# Designing a minibinder for 5,6-dimethylbenzimidazole synthase

The target is 5,6-dimethylbenzimidazole synthase, or possibly one domain of it: MAGDAPIVPPDFDAAFQRRFEDLLLWRRDVRRFLEAPVEDALLDRLKAMADIAPSVGNSQPWRFVDVRAPAARQAVIDSFSRSNAQAAEGYRGAKAALYASLKLEGLRQAPVHLAVFCDETTEQGAGLGRQSMPEMLRYSTVGAIQTLWLAARAYGLGVGWVSILEPREVSRALDAPASWTLVAYLCLGWPREEHIDPELERHGWQARTPSQARFVTR

The starting design is a 70-residue minibinder: SAGPLTLEDYQRSYRRVVKWYRRAQARLQRLRDDDDDDDDDLDDAEEEVAAYERFLAYLRRMIREAEARQ

Co-folded model of the target and the binder:
């Protein structure tokens, strides 16, 4: 192959732009999955696509842990159950109980669990851009998670982000280094159902607000 | 391995998913045969079977596309 061939950027035409908008609309937080396994080749592809994400100082601070051991999965499920029981004591139960049951169902069904950490001590990038905003490593890690999510959806896979966890319990169960901060715990699998609107809105928990307050000119 | 999925990758996925689909079909049949069925359980089983049918249709399409590229 000619290694010196000119770089030609891709043509992102109107048809692609419409398909991409569909991708954004149909990428929802999935809580119910088919239990059929996800092929390792697909998971490897998705991780590679996430790894393309930009990062502060080109630091790649994300650490993806593929949680396969049943004992590790059970420890995460137990931590979720404890954290939800504690939260439910402070709230009216029916909506909170429903939301928790949907997340627990996903944790039990999903063939893939990915714990995503930020390596707070990485020397990659030599600290560039982190002095004024030290949290940029974690923001970069969230960016890679979003890239993974869009990539998964493009291949037809759903992703569910589990947020009611005690991070230290999860880190211990996964034997994560002390320098790694848990950023996300993700369930991946083929979705049992498809929705265009947010699940919390469908179940009456939280509607979207009008967008104008989120966009300001100065 | 981290590149685009190959024909073999899709074929392997299809063979594995068919086994899960058959299990889902068997569950649905048991619930339909049971006089004491729960409407919620039956609806759930029907939803699961339908979801596997959509997934298998997707895999068949991907296999056809991968074959055309060879």

The site includes a target loop running from R32 to E39, helical residues A41 to R45, and a patch formed by Y155, W190 and R192. The binder approaches it with an N-terminal loop and two helices. Every structure and outcome here comes from a predictive model, and no binding was measured.

## Helix 2 and the target's R32, A36 and Y155

The first variant combines E47Y and Y52M, and its predicted binding is far lower than that of the starting design. In helix 2, the binder's E47 forms salt bridges with the target's R32 and R192, while Y52 rests against L34 and A36 and hydrogen bonds to the A36 backbone. The variant cannot be placed on the target with confidence. Tyrosine lacks glutamate's charge and methionine lacks tyrosine's hydroxyl, so either loss could matter.

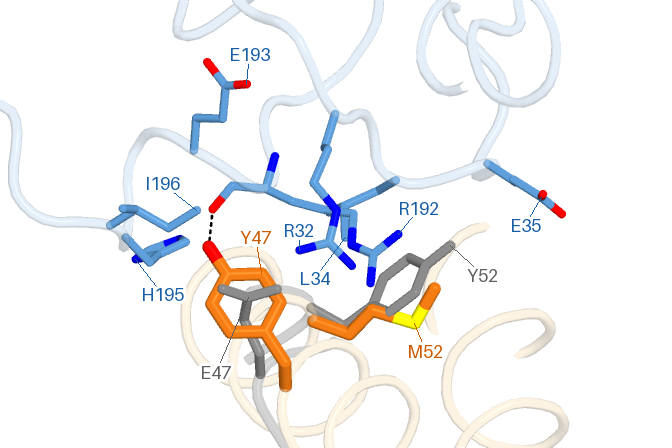
E47Y and Y52M near the target's R32, L34, E35, R192 and E193, with old side chains in gray, new ones in orange and target residues in blue. The close-ups each come from a single predicted structure, whose polar contacts are dashed; a bond that most other predictions lack is treated as absent in the text.

With R12H and E47W together, modelled binding is reduced. In helix 1, H12 still lies against the target's E39, but a hydrogen bond replaces the salt bridge. W47 gives up the bridges to R32 and R192 and finds no stable partner. The binder's E48 picks up a bridge to R192, while its F55 loses L34 and its Y58 loses a hydrogen bond to Y155. Weaker charge pairing may contribute, and the starting design stays ahead.

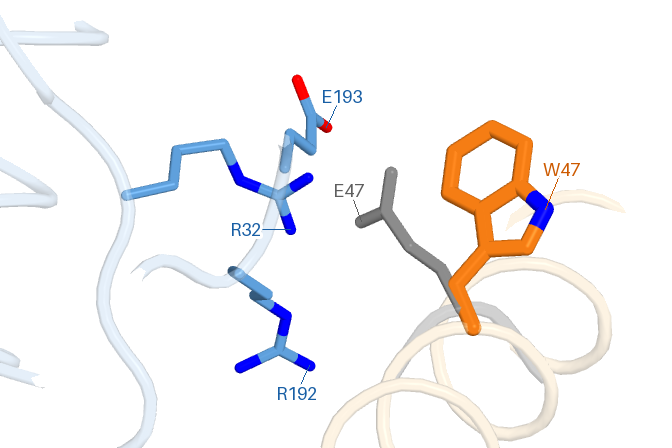
E47W beside the target's R32, R192 and E193.

Carrying Y10W and Y58F, the binder is expected to bind more strongly than the starting design. In helix 1, Y10 only grazes the target's Y155, whereas the larger W10 settles against it. In helix 2, F58 gives up tyrosine's hydrogen bond to the Y155 backbone but lies against both Y155 and W190. This patch seems to reward aromatic packing, although neither mutation can be credited alone. Both carry forward in the best design so far.

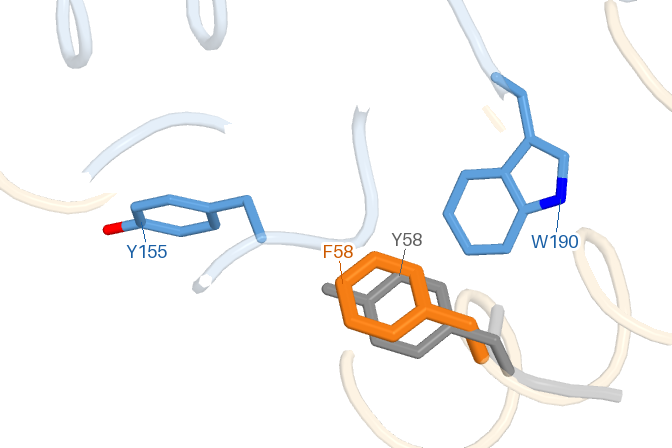
Y58F with the target's Y155 and W190.

## Helix 1 and the N-terminal loop

Judged against the best design so far, a variant with S13N and W20A has a looser predicted hold. N13 touches the target's E39 just as serine does. The binder's W20 spans E35, A36 and P37, but alanine reaches only A36. Losing the broad ring that covers this loop is the likelier cause, and the pair is dropped.

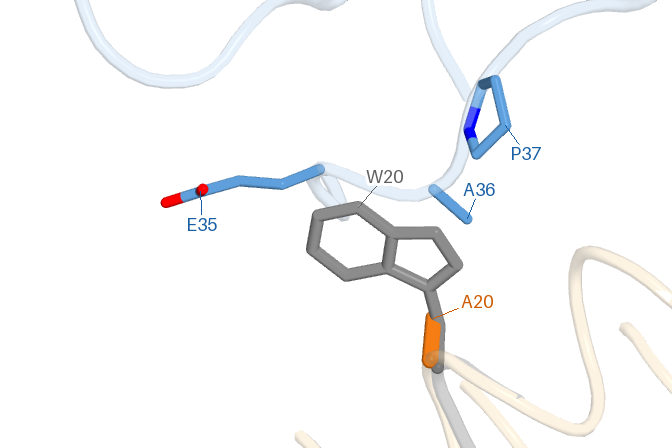
W20A next to the target's E35, A36 and P37.

For P4D with W10I, computed binding is lower. In the N-terminal loop, D4 replaces proline's packing against the target's R45 with a salt bridge. I10 loses tryptophan's contact with Y155, although the binder's L5 and M62 now touch that residue. The new bridge and contacts may not make up for the missing ring, or the loop may need proline's rigidity. Neither mutation is kept.

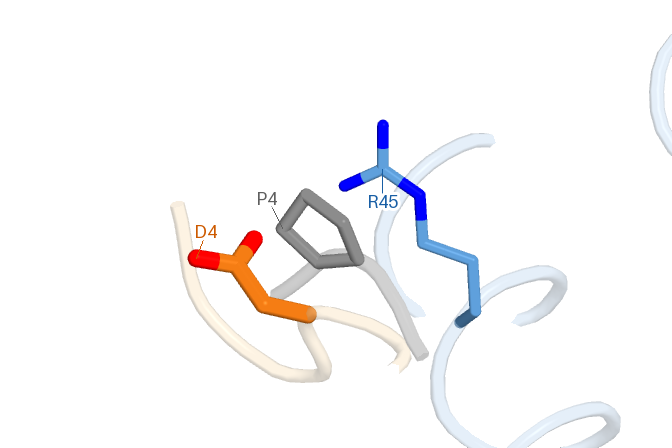
P4D beside the target's R45.

After D9W alone, predicted binding is sharply reduced. The binder's D9 sits against the target's A41, and tryptophan extends to L42 and E39 as well, hydrogen bonding to the latter. However, the binder's R12 loses both its packing and its salt bridge with E39, and L5 loses R45. The bulky ring appears to displace its neighbours, so a residue can gain contacts while the interface suffers. D9 stays.

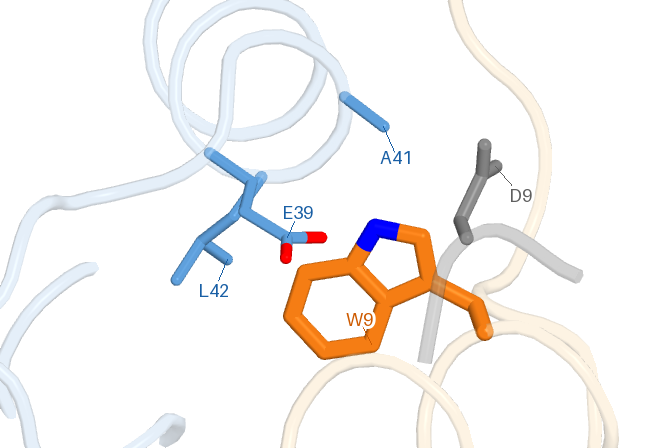
D9W among the target's E39, A41 and L42.

Carrying V17I, the binder is expected to perform much like the best design so far. The binder's V17 skims the target's A36, and isoleucine brushes P37 too. Elsewhere, Y52 loses its hydrogen bond to the target's A36, and F55 loses L34. The extra methylene brings no evident benefit, so valine is retained.

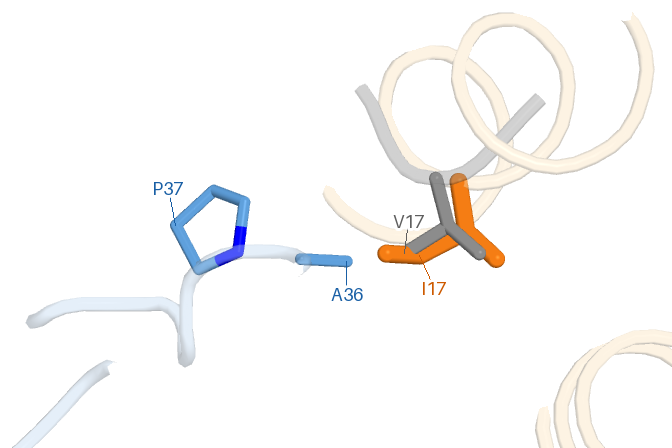
V17I near the target's A36 and P37.

The modelled hold of a variant with D9E and R16I is neither firmer nor looser. E9 meets the target's A41 as aspartate does. I16 keeps arginine's packing against P37 and E39 but cannot form its salt bridge to E39. The binder's V17 and F55 gain contacts with W190 and P191, respectively, while its A2, L5 and S13 lose some. Gains and losses may cancel, and the pair is not adopted.

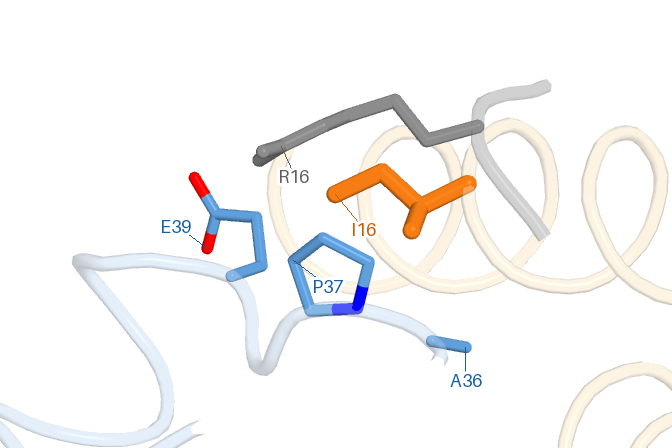
R16I with the target's A36, P37 and E39.

## Around the target's R192, P37 and R45

For R54M, predicted binding is steady. In helix 2, R54 hydrogen bonds to the backbone of the target's R192, whereas methionine makes only a glancing contact with W190. That bond seems to contribute little, perhaps because water competes for it. The best design so far keeps R54.

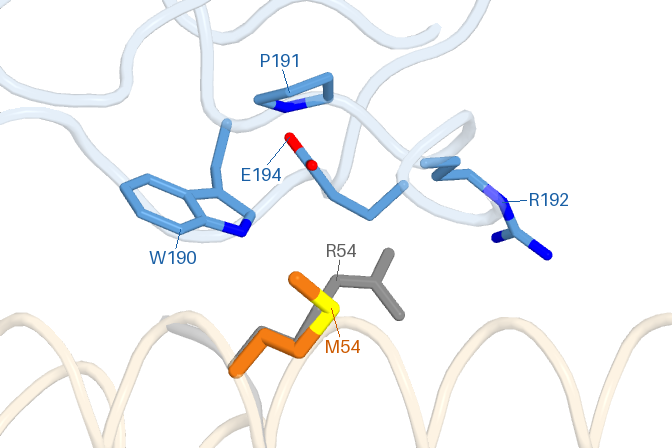
R54M near the target's W190, P191, R192 and E194.

With R16A and W20L, computed binding falls steeply. The binder's A16 loses the target's P37 and E39, and L20 reaches E35 and A36 but not P37. The binder's Y52 also comes away from A36, though its R23 gains a salt bridge to E35. Uncovering P37 from both positions plausibly loosens the grip on the whole loop. The pair is discarded.

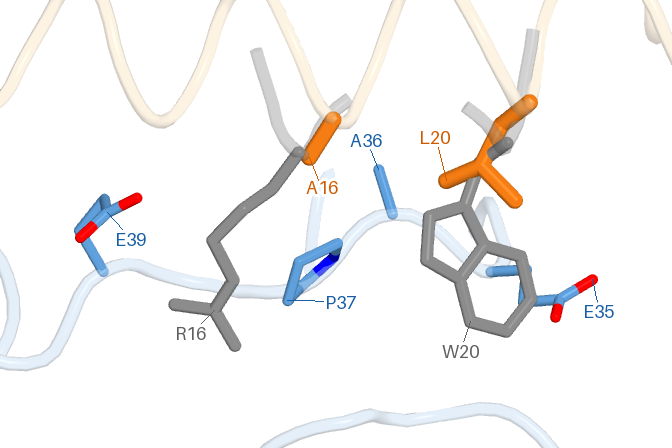
R16A and W20L along the target's E35, A36, P37 and E39.

Carrying A2G and R16I, the binder is predicted to be stronger than the best design so far. In the N-terminal loop, A2 touches the target's D44, whereas G2 makes a backbone hydrogen bond to R45. I16 again covers P37 and E39 without a salt bridge. The binder's L5, V17 and F55 gain contacts with Y155, W190 and P191, respectively. Because R16I gives no net gain alongside D9E, its partner seems to matter: glycine's flexibility may help, or E9 may have masked a benefit. Both mutations carry forward.

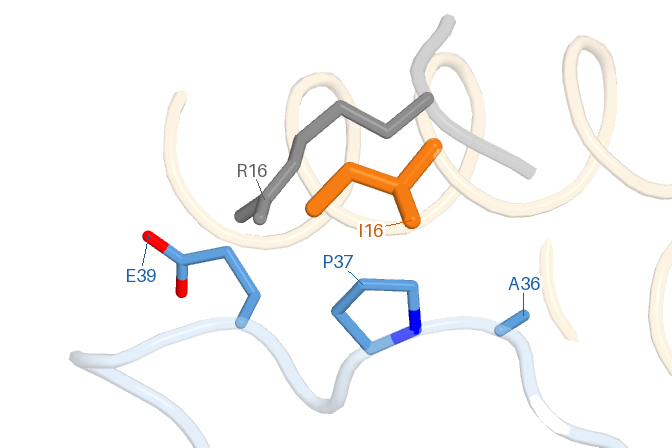
R16I against the target's A36, P37 and E39.

Judged against this updated design, the variant with G2A and I16K has a looser expected hold. A2 keeps the backbone bond to the target's R45, so that bond does not require glycine. K16 touches P37 and restores a salt bridge to E39, but no longer packs against that glutamate. The binder's L5 and V17 lose Y155 and W190. Packing may be worth more here than charge pairing, though the two mutations cannot be separated. G2 and I16 remain.

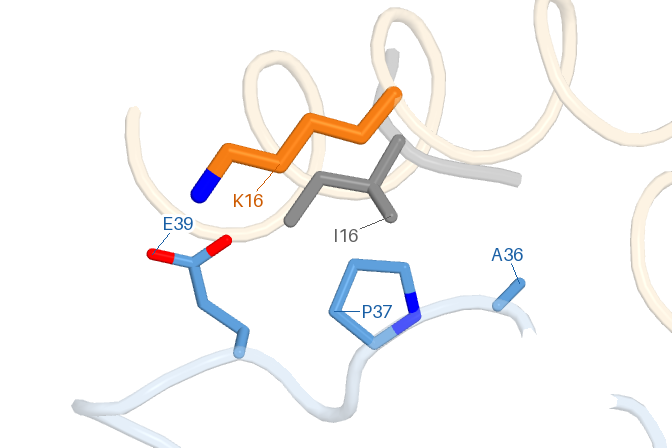
I16K beside the target's A36, P37 and E39.

## Helix 2 from the target's W190 to R32

For F55A, predicted binding is higher. The binder's F55 touches the target's L34, G156, W190 and P191, while alanine keeps only W190. The binder's D44 also comes near the like-charged E105. These contacts do not explain the gain, though a smaller side chain might let the helix sit more comfortably. This mutation is tested alone, so it earns the credit and joins the best design so far.

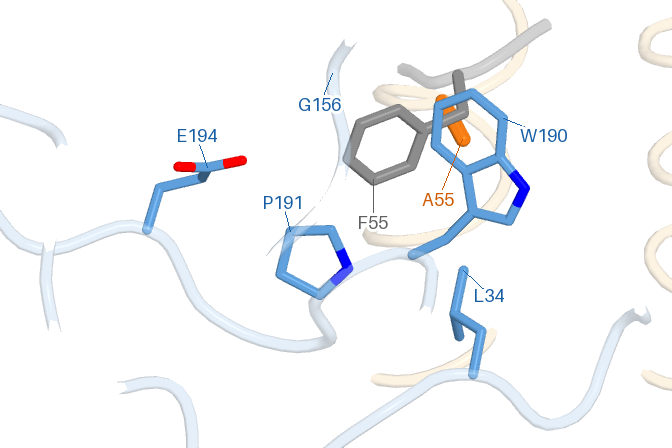
F55A among the target's L34, G156, W190, P191 and E194.

After G3E and Y52E, modelled binding is greatly reduced, and the binder has no reliable placement on the target. The binder's G3 has only a faint contact with R45, whereas Y52 covers L34 and A36 and bonds to the A36 backbone. Glutamate at 52 would put a charge against nonpolar residues and beside the acidic E35. Both variants that replace Y52 lose a dependable pose, which suggests it is an anchor, although each carries a second mutation. Neither change is kept.

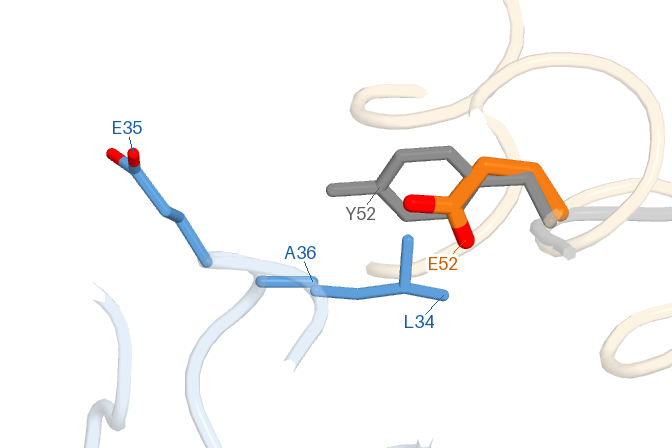
Y52E near the target's L34, E35 and A36, with the variant laid onto the earlier design's pose.

Carrying P4E and E47K, the binder is expected to be about as strong as the best design so far. E4 only grazes the target's R45, against which proline packs. K47 has no lasting contact, losing the salt bridge to R32 but also the likely repulsion from E193. The binder's E48 gains a bridge to R192, which may compensate. The pair is not adopted, but it suggests that neither P4 nor E47 is essential, and points further to Y52M as the cause of the earlier drop with E47Y.

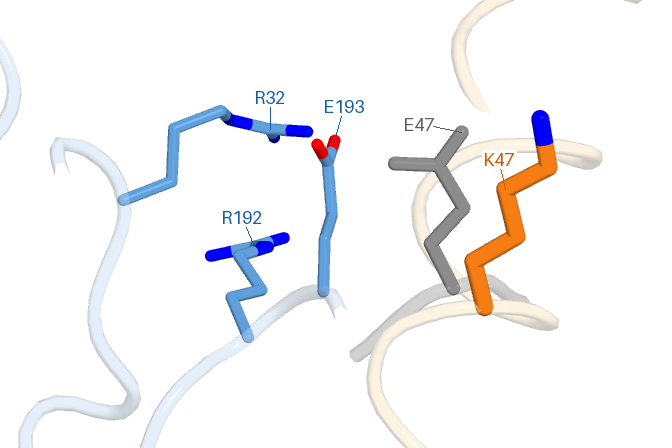
E47K beside the target's R32, R192 and E193.

## The whole interface

The best design overall carries A2G, Y10W, R16I, F55A and Y58F: SGGPLTLEDWQRSYRIVVKWYRRAQARLQRLRDDDDDDDDDLDDAEEEVAAYERALAFLRRMIREAEARQ

Its interface is modelled with confidence, and its predicted binding is far better than that of the starting design.

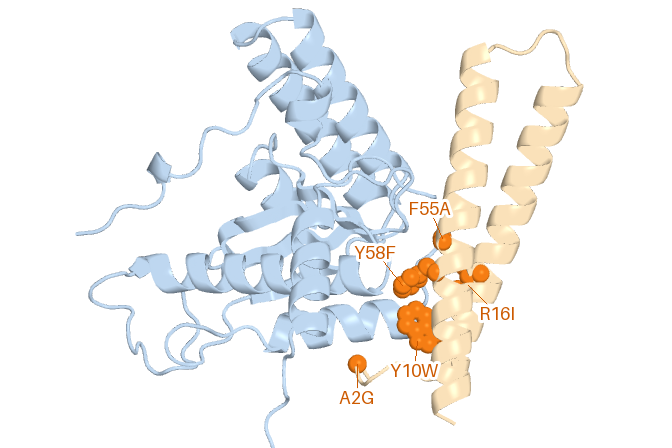
The final complex, with the target in pale blue, the binder in pale orange and side chains that differ from the start as orange spheres.

The predictions favor a binder that covers two parts of this target. Along the target's L34 to P37, they favor tyrosine at binder position 52, tryptophan at 20 and a side chain at 16 large enough to reach P37, with isoleucine serving well. At the target's Y155 and W190, they favor aromatic W10 and F58 together, with a small alanine at 55. Near the target's R45, the preferred loop has glycine at 2, though that evidence is tied to I16.

The binder's R12 pairs with the target's E39, and its D44, never varied, pairs with R32 and R192. The polar contacts of E47 and R54 appear more dispensable. The predictions argue against a bulky ring at 9, smaller side chains at 20, replacing Y52, and giving up packing merely to add a salt bridge.